Target, the flagellar FliJ protein from Oceanobacillus: MNKVEALNKQISQIQEEQLAISKSFTEIDNEENELVEIMKRNRRLFDQLKYSWHKDRELSETFDNNKNELDHYTSKISEIIYQKRVELLKKKKTLHLSEEDLMYQRRLLHMEGK

Starting binder, an antibody Fv: VH: QVQLQESGAEVMKPGASVKISCKATGYTFTSYEMEWMKQRPGGGLEYIGEIDPSSGNAYYNEKFKGKATFTADTSSNTAYMQLSSLTSEDSAVYYCARSKNYADYWGQGTTLTVSS VL: DIELTQSPATLSVTPGDSVSLSCRASQSVNSFLHWYQQKSHEPPRLLIKYALKLESGIPSRFSGSGSGTDFTLSINSVETEDFGMYFCGQVKDDYMTFGGGTKLEIK

Structure prediction before any mutation:
């Protein structure tokens, strides 16, 4: 395999990884939106339950405790999603820089072989 | 092309009621909530509430309960906000915005002036 | 309610400068914070969603960072079209709240 063919293969591999990263961003976007929808729906549900059952002190305290526990879990899930996005942004940047370097090396070989 | 077209500017007297419209085009009206925001001179933004056009269910910021009432007409793809018992504190620009946990497209704003 | 405090209130820059705008929440909003741009006599425009994600059609010179209580909007090499007001808004609570805004103006 000559040097240009090797560079073309490496560039193609990076471009395949870039497509996989793009798909991963779409998946994370969907996860974030679903989490926020669940949080909003649950918060409004607990408000309705407390309004309907406000005279029952034990049930009201139970609803508050369940809401707080759910907020804790959604906070943990939110942090996981955030870290996934940070890692994907780092990988996207690294792949972009590697692609640019390989394309530059290929241009240099093309100019030398004339 | 998503577009939200609000009704024109209004000048009203204290104690009156006003109904602001927001016509949606370029997307499936029932797939997004419609949010309403108030912006007074000086730039501060306040969330008034939202309506789910598919169910007609509305959710209001506590500050605006009794002041604002939301409706939606799925046959005309138009959301409405009625403001009642107007006072000078209601003078502001009012925006509608399409939302699925973030307001990605906003109407042009409706200026309401309540003069005593 | 969750309060959002933006700083500075006004930022004067020359086109080509790089800037950072701050938004601080009174309690954690996790990553549920959005950035908006509002030019004079225009509605707000969504720039960044969920702290980090650039909205489609927004130039790549805009970026967001942060989570929890401290958030930053960065503009790399400000262009003349970028002058205006910038607001942060949070959606963790039952209803959205907004910061007071930062005015980005030409020096």
């Amino acid at each position: 395999m000559n040097k240009v063919e090797a560079l073309n293969k490496q560039i193609s591999q990076i471009q395949e990884e870039q497509l996989a990263i793009s798909k991963s961003f779409t998946e994370i976007d969907n996860e974030e939106n679903e989490l926020v929808e669940i949080m909003k729906r649950n918060r409004r549900l607990f408000d309705q339950l407390k309004y309907s059952w406000h005279k029952d002190r034990e049930l009201s305290e139970t609803f508050d405790n369940n809401k707080n526990e759910l907020d804790h879990y959604t906070s943990k899930i939110s942090e996981i999603i955030y870290q996934k996005r940070v890692e994907l942004l780092k990988k996207k940047k690294t792949l972009h820089l590697s692609e640019e370097d390989l394309m530059y090396q290929r241009r240099l070989l093309h100019m030398e072989g004339k | 092309q998503v577009q939200l077209q609000e009704s024109g500017a209004e000048v009203m007297k204290p104690g009156a009621s006003v109904k602001i419209s927001c016509k949606a085009t370029g997307y499936t009206f029932t797939s997004y909530e419609m949010e309403w925001m108030k912006q007074r001179p000086g730039g501060g933004l306040e969330y008034i509430g939202e309506i789910d056009p598919s169910s007609g269910n509305a959710y209001y910021n506590e500050k605006f309960k009794g002041k604002a009432t939301f409706t939606a007409d799925t046959s005309s793809n138009t959301a409405y906000m009625q403001l009642s018992s107007l006072t000078s504190e209601d003078s502001a620009v009012y925006y509608c915005a399409r939302s699925k946990n973030y307001a990605d497209y906003w109407g042009q704003g409706t200026t309401l002036t309540v003069s005593s | 309610d969750i309060e959002l405090t933006q700083s500075p209130a006004t930022l004067s820059v020359t086109p080509g400068d790089s800037v950072s705008l701050s938004c601080r929440a009174s309690q954690s909003v996790n990553s549920f914070l959005h950035w908006y741009q509002q030019k004079s006599h225009e509605p707000p425009r969504l720039l960044i969603k969920y702290a980090l994600k650039l909205e489609s059609g927004i130039p790549s010179r805009f970026s967001g960072s942060g989570s929890g209580t401290d958030f930053t909007l960065s503009i790399n090499s400000v262009e003349t079209e970028d002058f205006g007001m910038y607001f942060c808004g949070q959606v963790k609570d039952d209803y959205m709240t907004f910061g007071g805004g930062t005015k980005l103006e030409i020096k």

The site is a helical surface of FliJ, spanning roughly F25 to R44 and D71 to L89, with a mix of acidic, basic and nonpolar side chains. Binder residues are marked VH or VL, and numbering runs sequentially along each chain, not by an antibody scheme. Every structure and every effect on binding here is computed, not measured. Each mutant is made from, and compared with, the best design so far, called the template.

With VH E33Y, the modelled complex seems more loosely bound. This replacement trades an acid in CDR-H1 for a large, neutral aromatic ring. Neither the starting Fv nor the mutant is placed reliably on FliJ, so contacts cannot explain the drop.

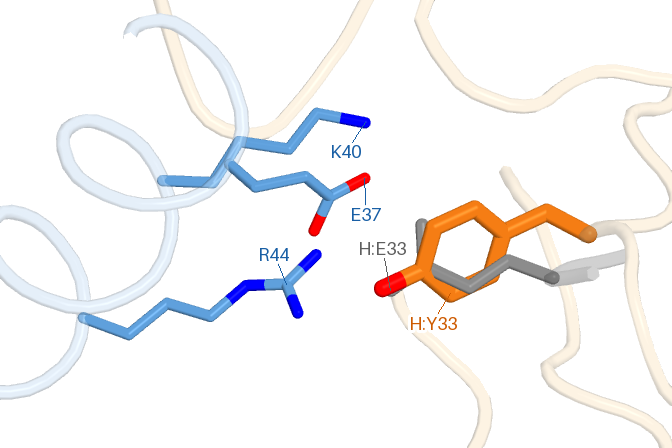
VH E33Y near FliJ E37, K40 and R44, with the old side chain gray, the new one orange and target residues blue. Throughout, dashed lines are the polar contacts of just the one model drawn; a bond that most other predictions lack is treated as absent in the text.

When VL F32L goes into the binder, predicted affinity for the target holds. Leucine keeps this CDR-L1 position hydrophobic while giving up the ring. The binding geometry remains uncertain, and the replacement is not kept.

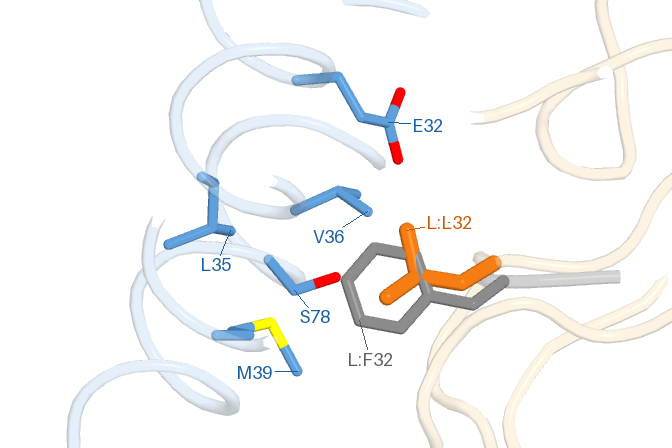
VL F32L with FliJ E32, L35, V36, M39 and S78.

In the mutant with VH N101W, VL F32L and VL Y50H, interaction with the target is expected to be disfavoured. A small amide in CDR-H3 becomes a bulky indole, while the VL side chains shrink. VL F32L is neutral alone, which casts suspicion on the other two, but there is no trustworthy structure to check.

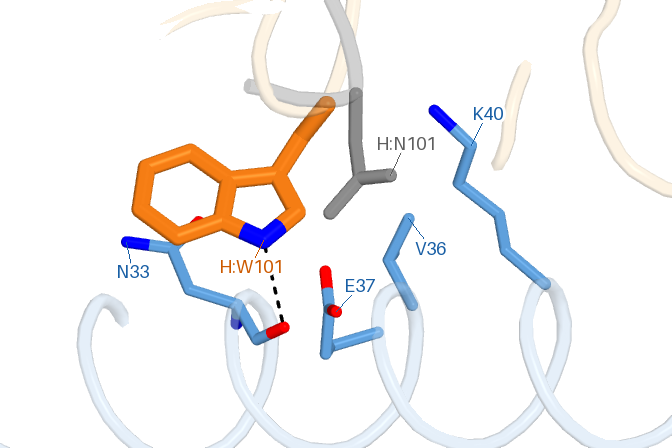
VH N101W with FliJ N33, V36, E37 and K40.

With VH Y59F, VH N101R and VL D94I, computed binding weakens. Together they remove a hydroxyl and an acid and add an arginine, leaving the loops more positive. The Fv still has no settled position, and the loss cannot be assigned to one replacement.

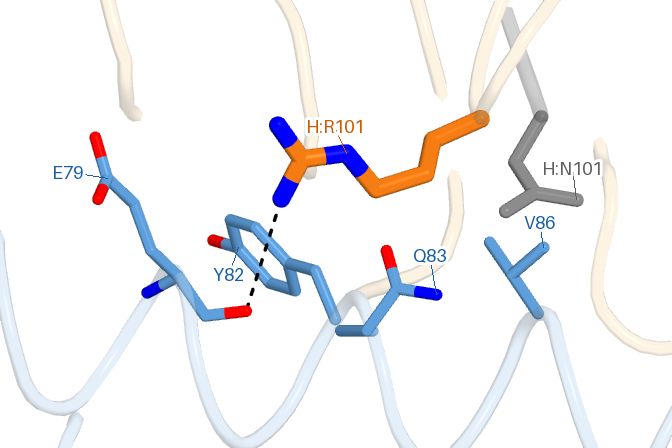
VH N101R with FliJ E79, Y82, Q83 and V86, the old binder superimposed on the new pose.

The combination of VH E50D, VH Y59K and VH K100N likely disfavours complex formation, by the prediction. CDR-H2 gets a shorter acid and a lysine in place of a ring, while CDR-H3 loses a lysine. The docking is too uncertain to supply a reason.

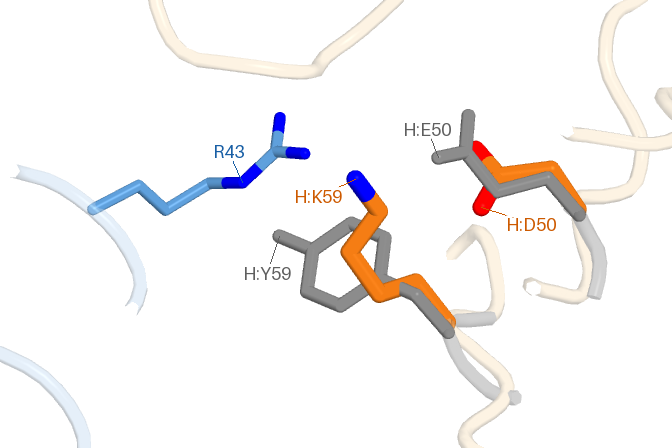
VH Y59K and VH E50D with FliJ R43, the old binder superimposed on the new pose.

With VH Y59F alone, the modelled complex seems more loosely bound. Only the tyrosine hydroxyl is removed, which suggests that it has some value in the starting sequence, although no partner for it can be identified.

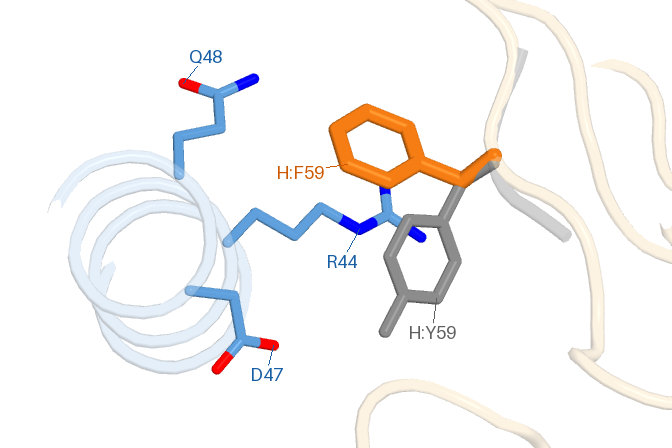
VH Y59F with FliJ R44, D47 and Q48.

When VH Y59V, VH K100F and VH N101S go into the binder, predicted affinity falls. CDR-H2 loses a ring, and CDR-H3 exchanges a charge for a ring and an amide for a small hydroxyl. Again there are no dependable contacts to interpret.

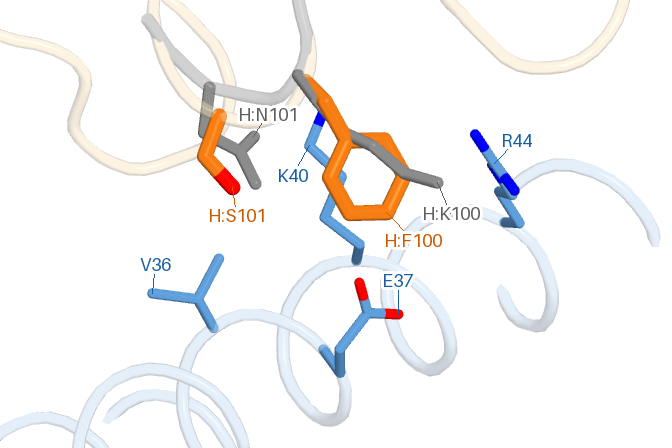
VH N101S and VH K100F with FliJ V36, E37, K40 and R44, the old binder superimposed on the new pose.

Under VH A103G, VL N30W and VL M96F, interaction with the target is expected to be essentially unaffected. Extra aromatic bulk in VL and a more flexible CDR-H3 backbone leave the placement unresolved. The starting Fv remains the template.

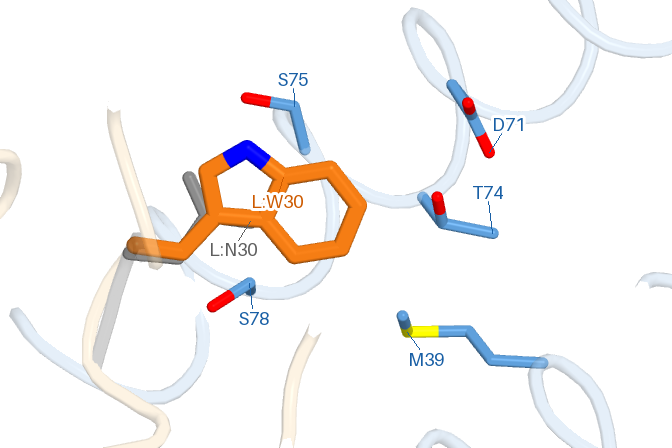
VL N30W with FliJ M39, D71, T74, S75 and S78.

With VH E50D, VH Y59F and VL D93T, computed binding holds steady. VH Y59F is unfavourable alone, so its companions may offset that cost, though the complex is too poorly defined to show how. None is carried forward.

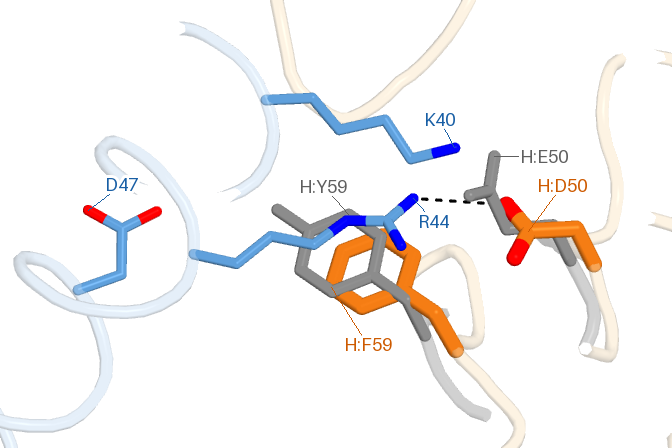
VH E50D and VH Y59F with FliJ K40, R44 and D47.

The combination of VL F32L, VL K53S and VL M96Y is predicted to favour complex formation strongly. The Fv now takes a well-defined position. VL L32 rests against FliJ E32, V36 and M39, a largely nonpolar patch that suits leucine. VL S53, in CDR-L2, hydrogen-bonds to FliJ D29 and R85, while VL Y96, in CDR-L3, only grazes FliJ K40.

A lysine at VL 53 would plausibly crowd and repel FliJ R85, whereas serine is small and can both donate and accept hydrogen bonds. That is an inference: VL F32L is not enough alone, and the other two are not tested separately. This mutant becomes the template.

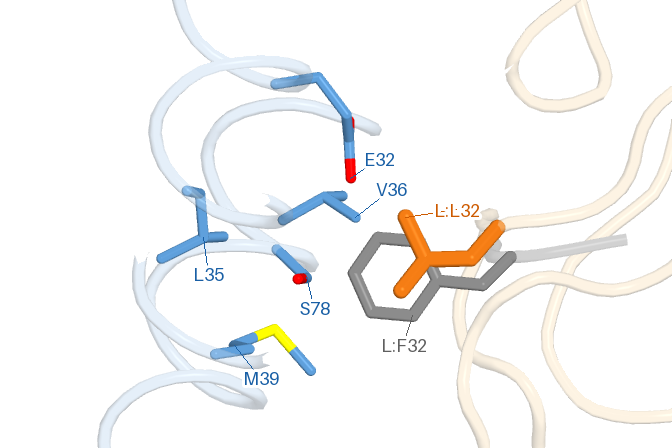
VL F32L with FliJ E32, L35, V36, M39 and S78.

With VL Y95P, the modelled complex seems more tightly bound. Neither tyrosine nor proline keeps a consistent contact with FliJ, but nearby VL D93 gains a salt bridge to FliJ R43. Proline restricts the backbone and may hold CDR-L3 in a shape that presents this acid better. The replacement joins the template.

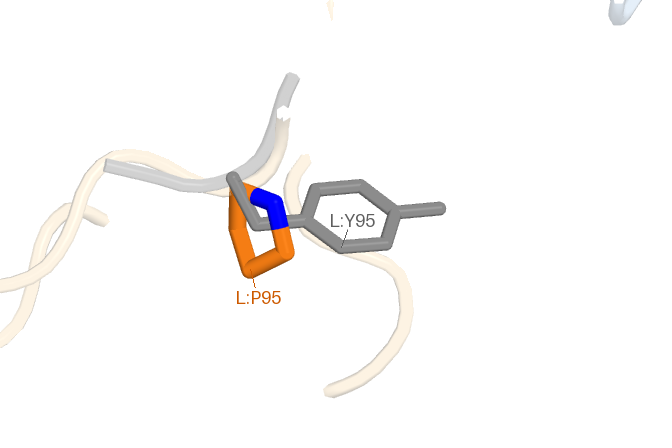
VL Y95P, with no FliJ residue near enough to be drawn.

When VL D94E goes into the binder, predicted affinity holds. Either acid lies against FliJ R43 and forms salt bridges with FliJ R43 and R44. The longer glutamate avoids the aspartate's close approach to the like-charged FliJ D47, but VL Y50 loses its packing against FliJ V36. These changes may cancel, and the template keeps aspartate.

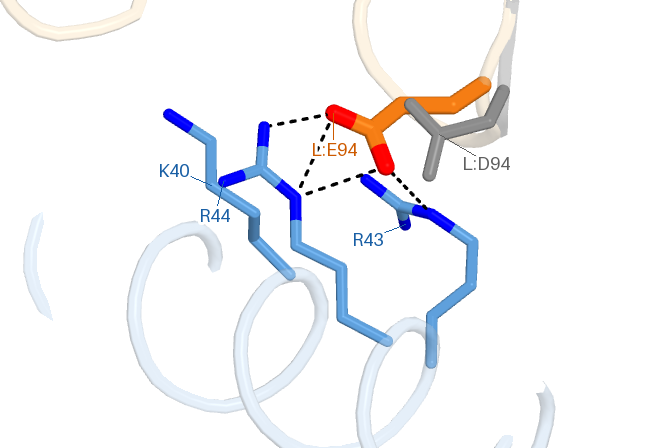
VL D94E with FliJ K40, R43 and R44.

Under VH E33Y, VH Y102K and VL D94E, interaction with the target is expected to be favoured. VH E33 has a salt bridge to FliJ K40 but sits close to another acid, FliJ E37. Tyrosine gives up the bridge, hydrogen-bonds to that acid and lies against both residues, plausibly turning repulsion into useful contact. VH Y102 only brushes FliJ N33, and the lysine replacing it has no stable partner. VL E94 keeps the bridge to FliJ R44, leaves R43 and lies along K40.

Elsewhere, VL Y96 gains a hydrogen bond to FliJ K40, and VL D93 settles against FliJ R43. VL Y50 trades its contacts with FliJ N33 and V36 for packing against D29, to which VL S53 loses its hydrogen bond. VH E33Y is a tempting explanation, but it is unfavourable alone in the starting Fv, so any benefit seems to depend on context. The credit belongs to the set, and all three enter the template.

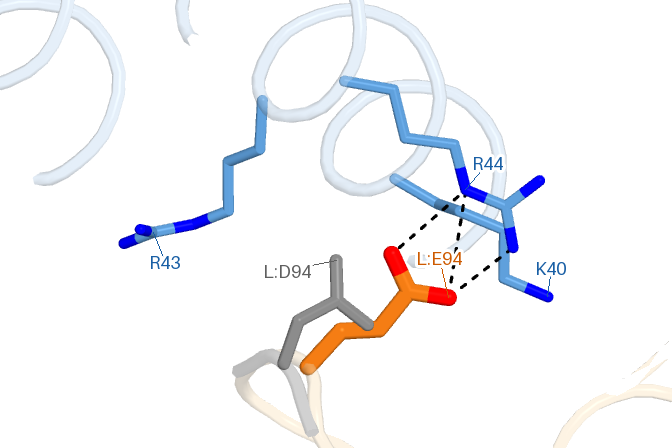
VL D94E with FliJ K40, R43 and R44.

With VL L54P, computed binding holds steady. The CDR-L2 leucine has no lasting contact with the target, and proline just reaches FliJ L89. The position appears peripheral, and the template is unchanged.

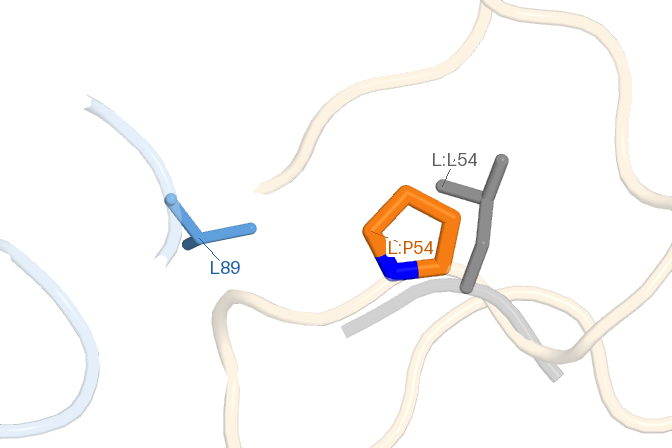
VL L54P with FliJ L89.

The combination of VL S31G, VL D93S and VL E94D is predicted to disfavour complex formation. Glycine loses the hydrogen bond from VL S31 to FliJ E32 and only skims FliJ S78 and Y82. Serine at VL 93 loses the salt bridge and most of the contact with FliJ R43, although VL D94 now bridges both R43 and R44.

VL Y50 also comes away from FliJ D29. New packing of VL L52 against FliJ V86 and a backbone hydrogen bond from VL G66 to FliJ Y82 do not appear to compensate. Since the two acids at VL 94 fare alike in isolation, the lost polar contacts at VL 31 and 93 are the likelier cause. The template stands.

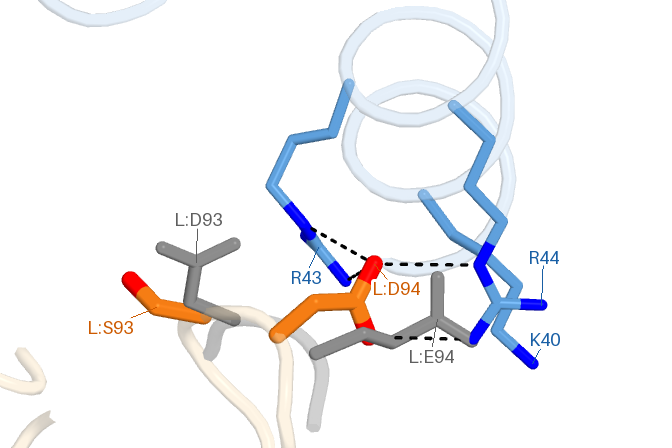
VL E94D and VL D93S with FliJ K40, R43 and R44.

With VH Y59F, VL L32F and VL Y50E, the modelled complex seems more loosely bound. Either ring at VH 59 lies against FliJ R44. Phenylalanine at VL 32 keeps FliJ V36 and M39 but exchanges contact with E32 for S78. VL Y50 spreads across FliJ D29, E32 and R85, whereas glutamate retains only E32 and puts a negative charge beside it.

Around them, VL S31 loses its hydrogen bond to FliJ E32, and VL N30 and VL D93 lose packing against FliJ S78 and R43, respectively. In return come hydrogen bonds from VH K102 to FliJ N33 and from the VL G66 backbone to FliJ Y82, and packing of VL E94 against FliJ R43. Repulsion at VL 50 is a plausible cause of the drop, but the other replacements may contribute. None is kept.

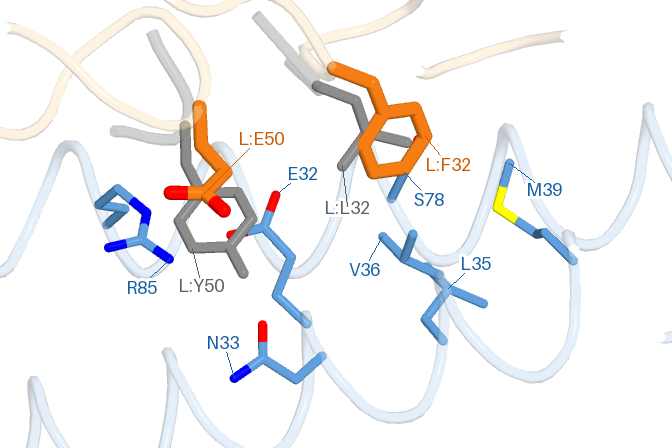
VL L32F and VL Y50E with FliJ E32, N33, L35, V36, M39, S78 and R85.

The best design carries VH E33Y and Y102K together with VL F32L, K53S, D94E, Y95P and M96Y. Its interface is modelled with confidence, and it is predicted to bind far better than the starting Fv.

Final binder: VH: QVQLQESGAEVMKPGASVKISCKATGYTFTSYYMEWMKQRPGGGLEYIGEIDPSSGNAYYNEKFKGKATFTADTSSNTAYMQLSSLTSEDSAVYYCARSKNKADYWGQGTTLTVSS VL: DIELTQSPATLSVTPGDSVSLSCRASQSVNSLLHWYQQKSHEPPRLLIKYALSLESGIPSRFSGSGSGTDFTLSINSVETEDFGMYFCGQVKDEPYTFGGGTKLEIK

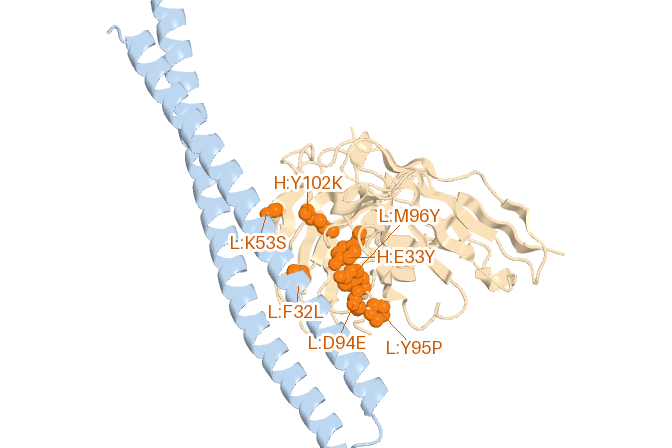
The whole final complex, with FliJ pale blue, the binder pale orange and side chains that differ from the start as orange spheres.

Against FliJ, the predictions favour acids facing the basic patch of K40, R43 and R44. VH E50, VL D93 and VL E94 supply these salt bridges, with either acid tolerated at VL 94. Tyrosines support them, VH Y59 lying against FliJ R44 and VL Y96 hydrogen-bonding to K40. Proline at VL 95 is favoured, probably through loop shape.

Near FliJ's own acids, the favoured side chains are mostly neutral and polar. VH Y33 and VH N101 hydrogen-bond to FliJ E37, VL S31 does so to E32, and VL Y50 covers D29 and E32, while framework VL K49 pairs with D29. Leucine at VL 32 suits FliJ V36 and M39. Along the target's other stretch, VL N30 meets FliJ S75 and S78, VL L52 covers Y82, R85 and L89, and the small VL S53 hydrogen-bonds to R85.

The predictions argue against an acid at VL 50, a lysine at VL 53, and stripping the polar contacts from VL 31 and 93 or the hydroxyl from VH 59. Most of these preferences are inferred from combined replacements, so they apply best as a set, in which each charge meets its opposite without landing beside a like one.